# Designing a nanobody against a PemK/MazF family toxin

The target was a type II toxin-antitoxin system PemK/MazF family toxin from a Gemmatimonadota bacterium.

Target sequence: MRQFDDDRGDPWVASVAEEDGGDYKGRFYLVLEGGGANRGHPAVALTDVRWNSLKTARRTLGTMSGVELRRRLRSALGRSRAP

Starting nanobody, numbered sequentially rather than by an antibody scheme: QVQLQESGGGLVQAGGSLRLSCAASGGTSSIKDMAWFRQAPGKAREFAAGITVSSGSTDYEDSVKGRFTISRDNAKNTMYLQMNSLKPEDTAVYYCAARTLRLVEPIKDQIFLSYWGKGTQVTVSS

Predicted structure:
């Protein structure tokens, strides 16, 4: 997992989920979960960010920049935001 | 939205038994994992037992292995914790927790559980 702050300084956790079913290429994907003021926000599944193995997913997630994580969070929230 | 309600807590003498229940409602078909956490007075909340819904696979904190048994009734969407051979050290508020994603991170760490009950008190007298 990887902790980061959004643009407002509120905490989020980046982690990895696995799709149901068999051993598919790219079955691991990025998930963002809100903390602090964002507690209770639905988990944000970033299914366009995928890995073929858990080892690769953990390594890559550990090296992602906070800038990249915030960019992806902004993009996902812009698509799913409701008044 | 998943909602969790614990029951079955109470006062019991050392060596006794209790059975906790956690009834789940709202979006229950999406639940992937459930767990029991506990918080003793003045201590951090810690993992006690967990269960994977699809496989029934279980995991336990070392201090409760052999004494506690986690189970789940899928038809009733209810998780249970059978606690035997209770010790004063088991005194805590017991929380039911759940998650709806197949996260690769372990359910032993509470930050990976998104849904929580309000807790039920278990007090074990010596």
């Amino acid at each position: 997992m990887r902790q980061f702050d959004d643009d407002r300084g509120d905490p989020w956790v980046a982690s990895v989920a696995e799709e149901d079913g068999g051993d598919y290429k790219g079955r691991f994907y990025l998930v963002l979960e809100g903390g602090g003021a964002n507690r209770g926000h639905p988990a944000v599944a970033l299914t366009d960010v995928r890995w073929n193995s858990l080892k690769t997913a953990r390594r890559t997630l550990g090296t992602m920049s906070g800038v990249e994580l915030r960019r992806r969070l902004r993009s996902a929230l812009g698509r799913s935001r409701a008044p | 939205q998943v909602q969790l309600q614990e029951s079955g807590g109470g006062l019991v003498q050392a060596g006794g038994s209790l059975r906790l229940s956690c009834a789940a409602s709202g979006g229950t078909s999406s639940i992937k994992d459930m767990a029991w956490f506990r918080q003793a007075p003045g201590k951090a909340r810690e993992f006690a037992a967990g269960i994977t819904v699809s496989s029934g696979s279980t995991d336990y904190e070392d201090s409760v292995k052999g004494r506690f048994t986690i189970s789940r009734d899928n038809a009733k969407n209810t998780m249970y914790l059978q606690m035997n051979s209770l010790k004063p050290e088991d005194t805590a508020v017991y929380y039911c927790a759940a998650r709806t994603l197949r996260l690769v991170e372990p359910i032993k760490d509470q930050i990976f559980l998104s849904y929580w009950g309000k807790g039920t008190q278990v007090t074990v007298s010596s």

All structures and outcomes described here came from computation, and no affinity was measured.

## The CDR3 strand and the target's acidic loop

Round 1 combined L101I and E105L, and much weaker binding to the target was computed. In the starting binder, L101 rested against target V31, while E105 touched target M1 and hydrogen-bonded to its backbone. The variant could not be placed reliably. Isoleucine branches closer to the backbone than leucine, and a leucine side chain cannot form glutamate's hydrogen bond, so either substitution could have been responsible. The starting sequence remained the working design.

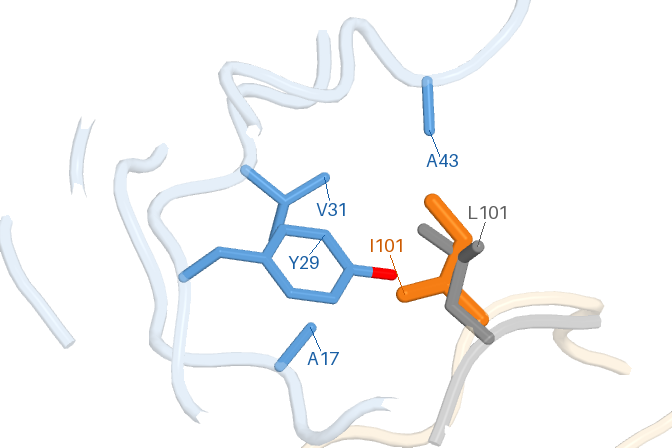
L101I near target A17, Y29 and V31, with the old side chain in gray, the new one in orange and target residues in blue. Dashes in these pictures mark polar contacts in a single prediction; a bond that most other predictions lack is treated as absent in the text.

Carrying R102N and E105L in round 2, the binder was predicted to be impaired in binding relative to the working design. Its R102 had lain along target E18 and D20, pairing backbones with the first and forming a salt bridge with the second. Asparagine is shorter and uncharged, but without a dependable model its effect could not be separated from that of E105L. Neither substitution was kept.

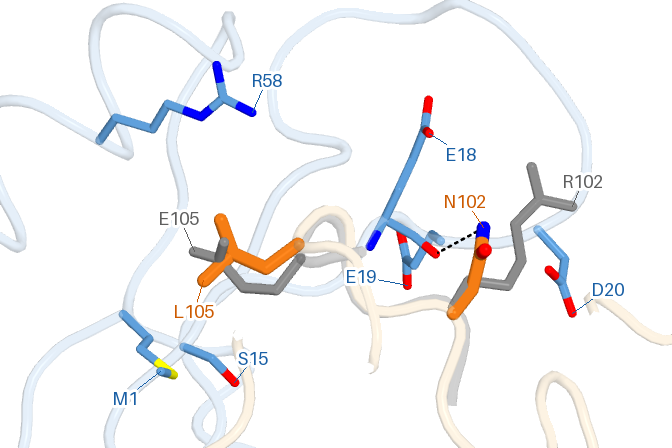
R102N and E105L, shown with target M1, E18, D20 and R58.

With K32R, R102I and L103I in round 3, the binder was predicted to grip the target better. In CDR1, R32 preserved the lysine's salt bridge to target D20 and also leaned against that residue. Binder I102 gave up its own salt bridge but retained the backbone hydrogen bond to target E18 and the contacts with E18 and D20, so a positive charge at 102 appeared dispensable.

Binder L103 had rested on target A17 and V31, whereas I103 only brushed these and their neighbours. Elsewhere, binder F112 reached target E33, and binder L101 left target V31. The contacts offered no clear reason for the gain, although beta-branched isoleucines may have favored an extended backbone beside the target's strand. All three substitutions entered the working design.

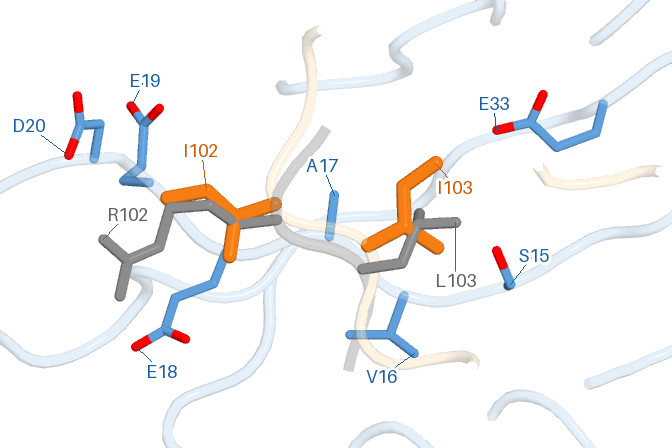
R102I and L103I beside the target stretch from S15 to D20.

## Nonpolar contacts along CDR3

In round 4, the sequence containing V104D, I111L and S114M was predicted to bind the target far more loosely. Binder V104 had paired backbones with target V16 and nestled against V16 and L54. Binder I111 had touched target V13 and G34, and binder S114 had hydrogen-bonded to the backbone of target A43. No trustworthy complex emerged. Placing a carboxylate on a nonpolar patch and replacing a hydroxyl with a long thioether were both plausible costs, and the set was discarded.

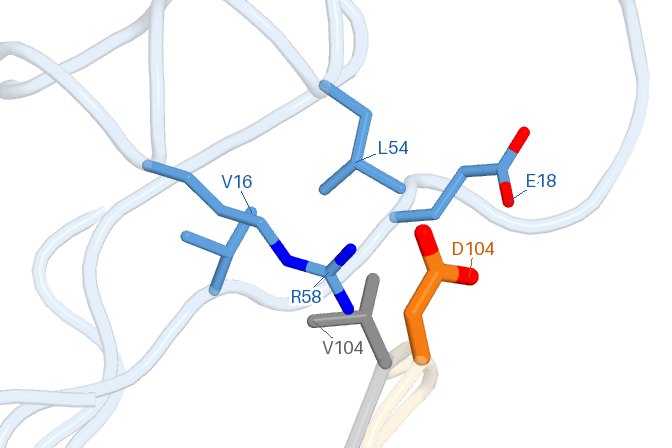
V104D, overlaid on the earlier design's pose, near target V16, E18, L54 and R58.

The predicted binding call for round 5, R32K with F112I, was a gain. The restored K32 still formed the salt bridge to target D20. Binder F112 had contacted target M1, V13 and E33, while the smaller I112 left M1 and settled against P11, W12, V13, E33 and G34. A compact aliphatic group may have suited this strand surface better than a flat ring, though the substitutions were not tested separately.

The changes spread further. Binder Q1, L101 and V104 picked up target P42, V31 and F28, respectively, while binder E105 lost its hydrogen bond to target M1 and binder I111 moved off target V13 and G34. This variant became the working design.

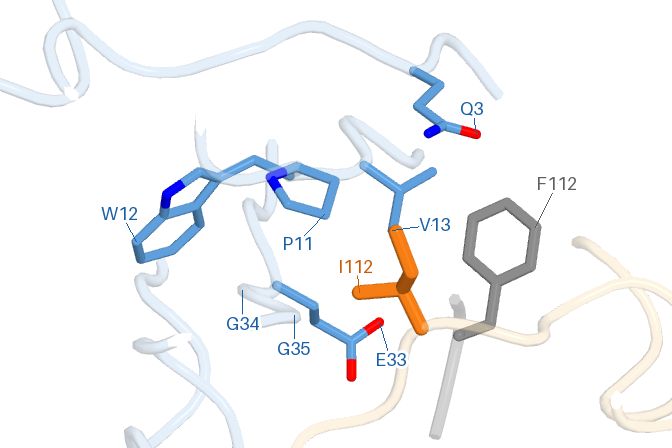
F112I near target P11, W12, V13 and E33, with the old binder laid onto the new pose.

For the L101H variant of round 6, predicted affinity rose relative to the working design. Leucine had touched only target V31. Histidine kept that contact, lay against target Y29 and hydrogen-bonded to it. Its ring offers both a flat surface and polar nitrogens, which probably suited a site where a tyrosine adjoins a valine. Binder I103 and Y115 also gained contact with target S15 and P42, respectively, while binder S114 lost a hydrogen bond to target E33. L101H was carried forward.

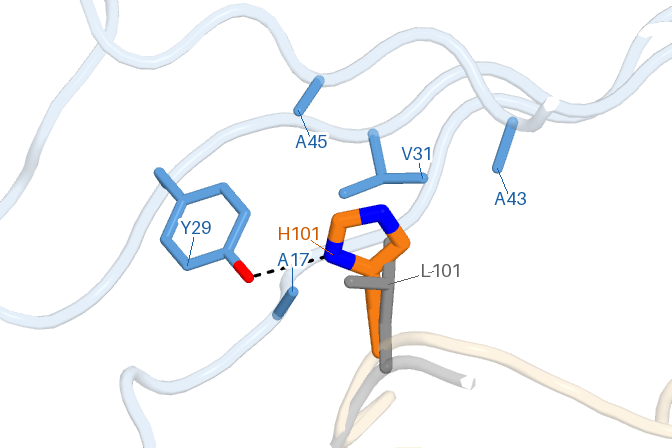
L101H, shown with target A17, Y29 and V31.

## The end of CDR3 and the target loop from G40 to A43

Round 7 introduced S114I alone, for which far weaker binding was computed. In the working design, the backbone of S114 hydrogen-bonded to target E33 and G40, and its hydroxyl bonded to the backbone of target H41 and A43. The variant had no reliable placement. Isoleucine lacks the hydroxyl and adds bulk, so it probably could neither satisfy this loop nor fit against it. Serine was retained.

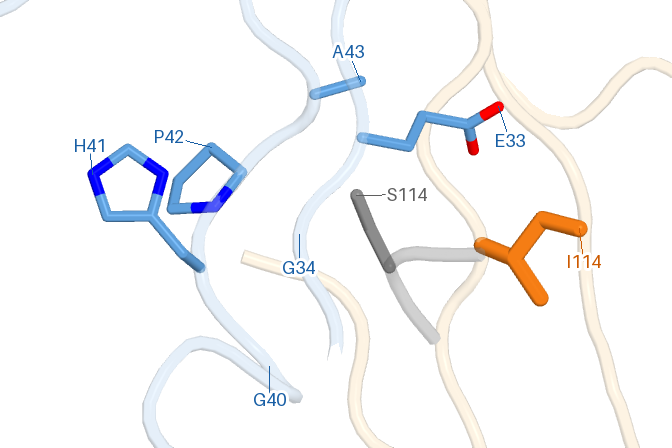
S114I, overlaid on the earlier design's pose, near target E33, G40, H41 and A43.

Carrying I102V, S114Y and Y115F in round 8, the binder was predicted to be severely impaired. Binder I102 had paired backbones with target E18 and touched D20. Binder Y115 had rested on target P42 and hydrogen-bonded to the backbone of A43. Phenylalanine removed the hydroxyl for that bond, while tyrosine at 114 put a large ring in the serine's place. With no credible complex, the loss could not be apportioned, and nothing was kept.

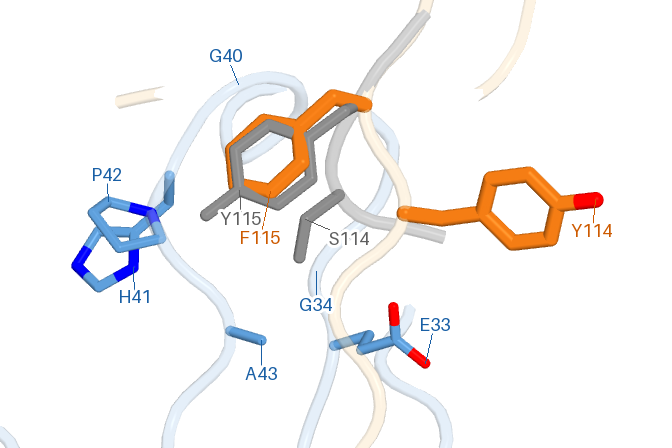
S114Y and Y115F, overlaid on the earlier design's pose, beside target G40 to A43.

With L113F and S114Y in round 9, the binder was expected to grip the target much worse. Binder L113 had only grazed target E33 and G34, so it had little direct contact to lose, though a ring could have crowded the site. At 114, tyrosine's hydroxyl lies too far from the backbone to stand in readily for serine's. The binding mode was again unresolved, and the working design stood.

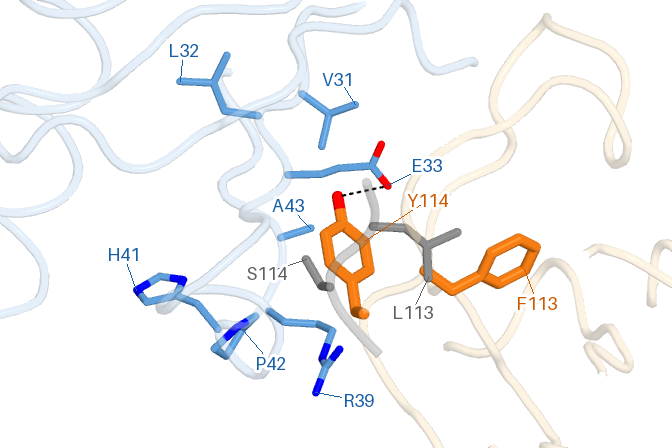
S114Y and L113F, shown with target V31, E33, H41 and A43.

## The patch around target F28 and the loop around H41

The sequence containing V104A, in round 10, was predicted to bind far more loosely. Binder A104 kept the backbone hydrogen bond to target V16 and still touched L54, but lost valine's nonpolar contacts with V16 and F28. Farther along, binder I112 traded target Q3 for E33 and G35, and binder S114 exchanged its bond to target H41 for one to E33. Backbone pairing was apparently not enough without a side chain that filled the patch, and valine stayed.

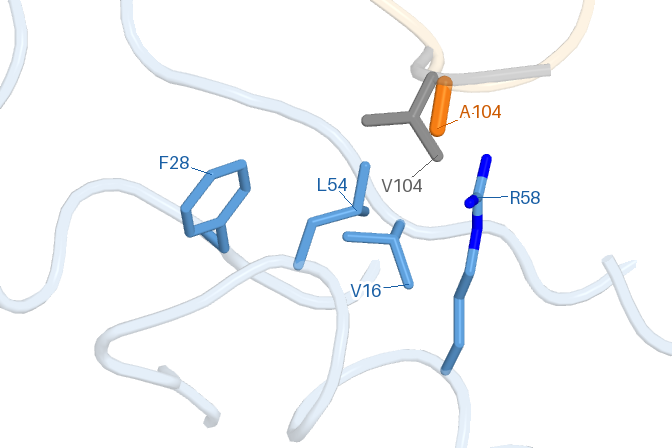
V104A near target V16, F28 and L54.

In round 11, the predicted binding call for S114D was a large loss. Aspartate is small and polar, but its charged side chain cannot donate a hydrogen bond as serine's does. It would also have brought negative charge near target E33 and the loop's backbone carbonyls. That explanation remained an inference, since no convincing complex was obtained, and the substitution was dropped.

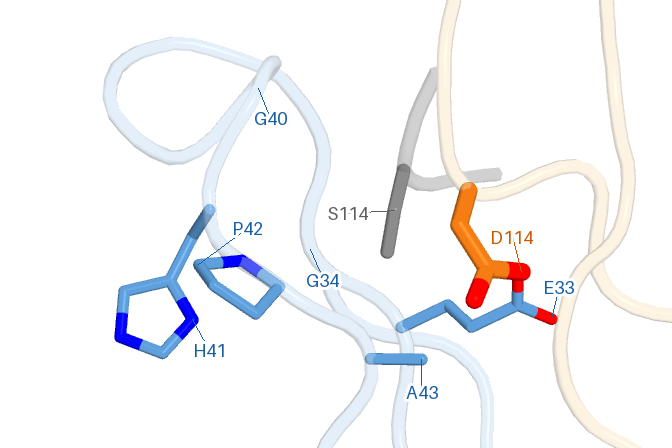
S114D, overlaid on the earlier design's pose, near target E33, G40, H41 and A43.

For the V104G variant of round 12, computed affinity fell sharply. Glycine removed the whole side chain that had met target V16, F28 and L54, and probably made the paired backbone more flexible. Unlike the alanine variant, this one could not be positioned with any certainty. The working design was unchanged.

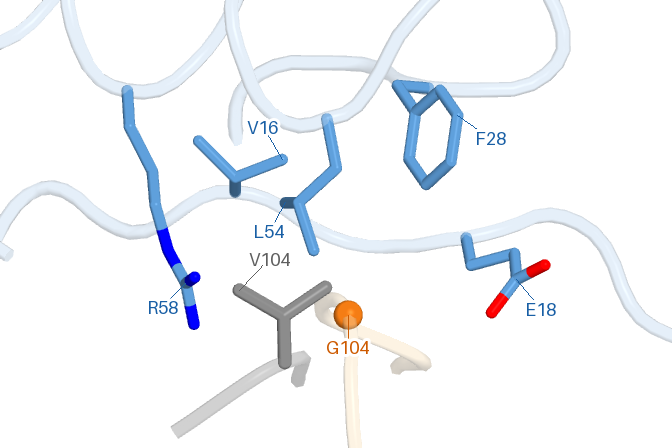
V104G, overlaid on the earlier design's pose, near target V16, F28 and L54.

Round 13 paired D109N with S114G, and much weaker binding was computed. Binder residue 109 merely skimmed target M1 both before and after. G114 lost the serine's hydrogen bonds and kept only faint contact with target E33 and G40. Binder Q110 also lost its bond to target E33, and binder I112 withdrew from target Q3 and P11. Although D109N was not isolated, the pattern suggested that smallness alone did not suffice at 114. Both substitutions were set aside.

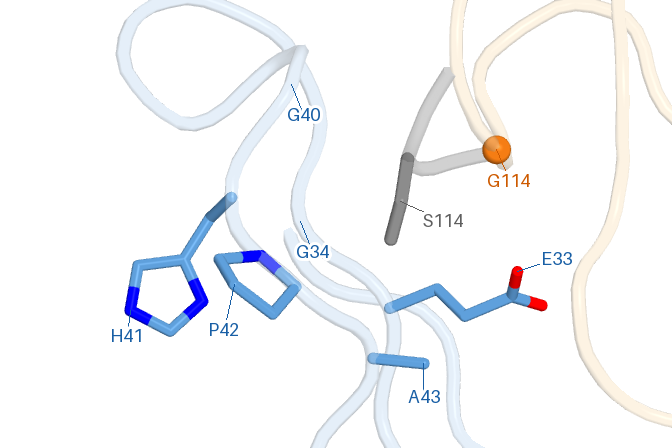
S114G, shown with target E33, G40, H41 and A43.

Carrying V104I and I112L in round 14, the binder was predicted to be greatly impaired. Both substitutions were chemically conservative, yet no dependable complex resulted. An extra carbon at 104 may have overfilled the patch at target V16, F28 and L54, or leucine's different branching may have spoiled the fit of I112 against target Q3, P11 and V13. Neither was adopted.

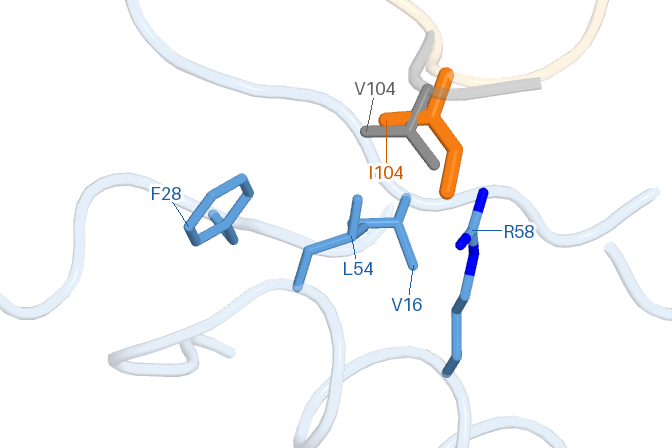
V104I near target V16, F28 and L54.

With I102P, I112F and S114I in round 15, the binder was modelled as gripping the target far worse. Binder P102 kept a backbone hydrogen bond to target E18 but touched A17 instead of D20. F112 retained target V13 and reached G35, while leaving Q3 and P11. I114 made no lasting contact. Binder Q110 lost target M1 and E33, and binder Y115 lost target P42. S114I had been costly on its own and might have accounted for much of this result. The variant was not kept.

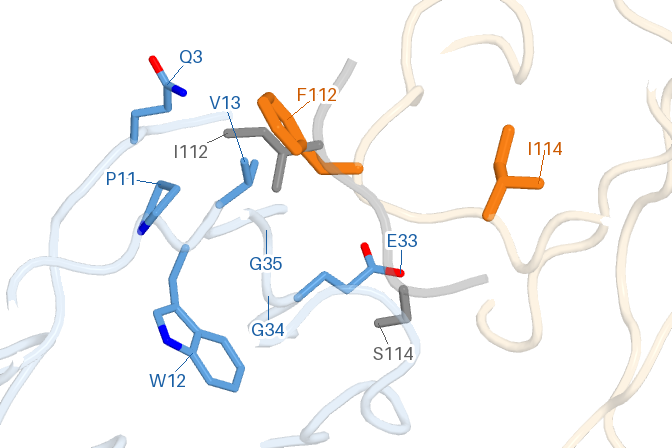
I112F and S114I, shown with target Q3, P11, V13 and G35.

In round 16, the sequence containing V104F, D109Y and S114T was predicted to bind much more loosely. Aromatic rings replaced the valine at the target's F28 patch and the aspartate that had grazed target M1. Threonine preserved a hydroxyl at 114 but added a methyl group beside the target loop. Crowding was plausible, but the variant could not be reliably placed and no single cause was identifiable. The working design remained.

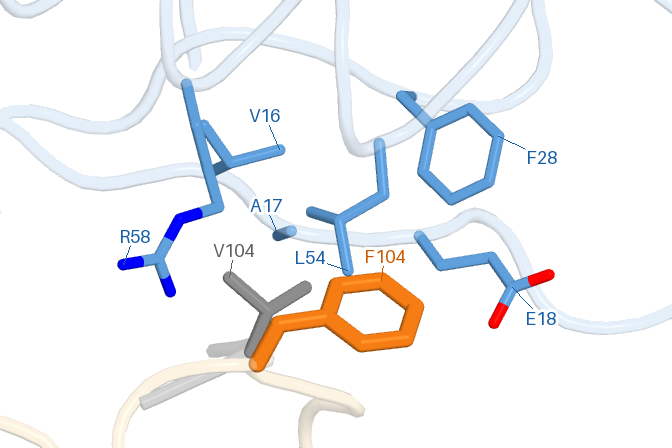
V104F near target V16, F28 and L54.

For the Y115D variant of round 17, predicted affinity fell steeply, and the model settled on no clear complex. Aspartate offered neither a ring to cover target P42 nor a long-reaching hydroxyl to bond with the backbone of target A43. Either loss, or the added charge, could have explained the result. Tyrosine was retained.

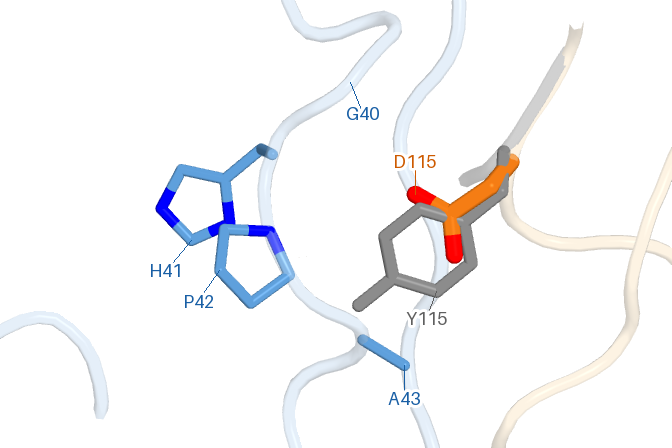
Y115D, overlaid on the earlier design's pose, beside target G40, H41, P42 and A43.

## The interface as a whole

The best design was the one from round 6, which differed from the start by L101H, R102I, L103I and F112I. It was predicted to bind far better than the starting nanobody, and its interface was modelled with confidence.

Final sequence: QVQLQESGGGLVQAGGSLRLSCAASGGTSSIKDMAWFRQAPGKAREFAAGITVSSGSTDYEDSVKGRFTISRDNAKNTMYLQMNSLKPEDTAVYYCAARTHIIVEPIKDQIILSYWGKGTQVTVSS

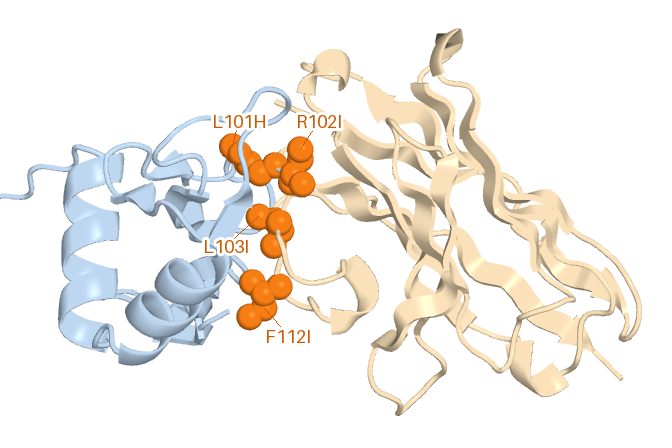
The final complex, with the target in pale blue, the binder in pale orange and side chains that differ from the start as orange spheres.

Against this target, the predictions favored a CDR3 that paired its backbone with target V16 and E18 and presented closely fitting side chains. Binder position 104 suited valine against target V16, F28 and L54, and position 101 suited histidine beside target Y29 and V31. Isoleucines at 102, 103 and 112 met target D20, the S15 and V31 surface, and the Q3, P11 and V13 surface, respectively, although each arrived with other substitutions. Binder K32 and E105 formed salt bridges with target D20 and R58. At the target's G40 to A43 loop, the predictions favored a small hydrogen-bond donor, serine, at binder position 114 and a tyrosine at 115.

They argued against shrinking V104, placing bulk or negative charge at 114, and exchanging Y115 for an acid. Larger or charged residues at 104, glycine or threonine at 114, and E105L also appeared only in variants predicted to bind worse, but always in combination, so the evidence against them was less direct.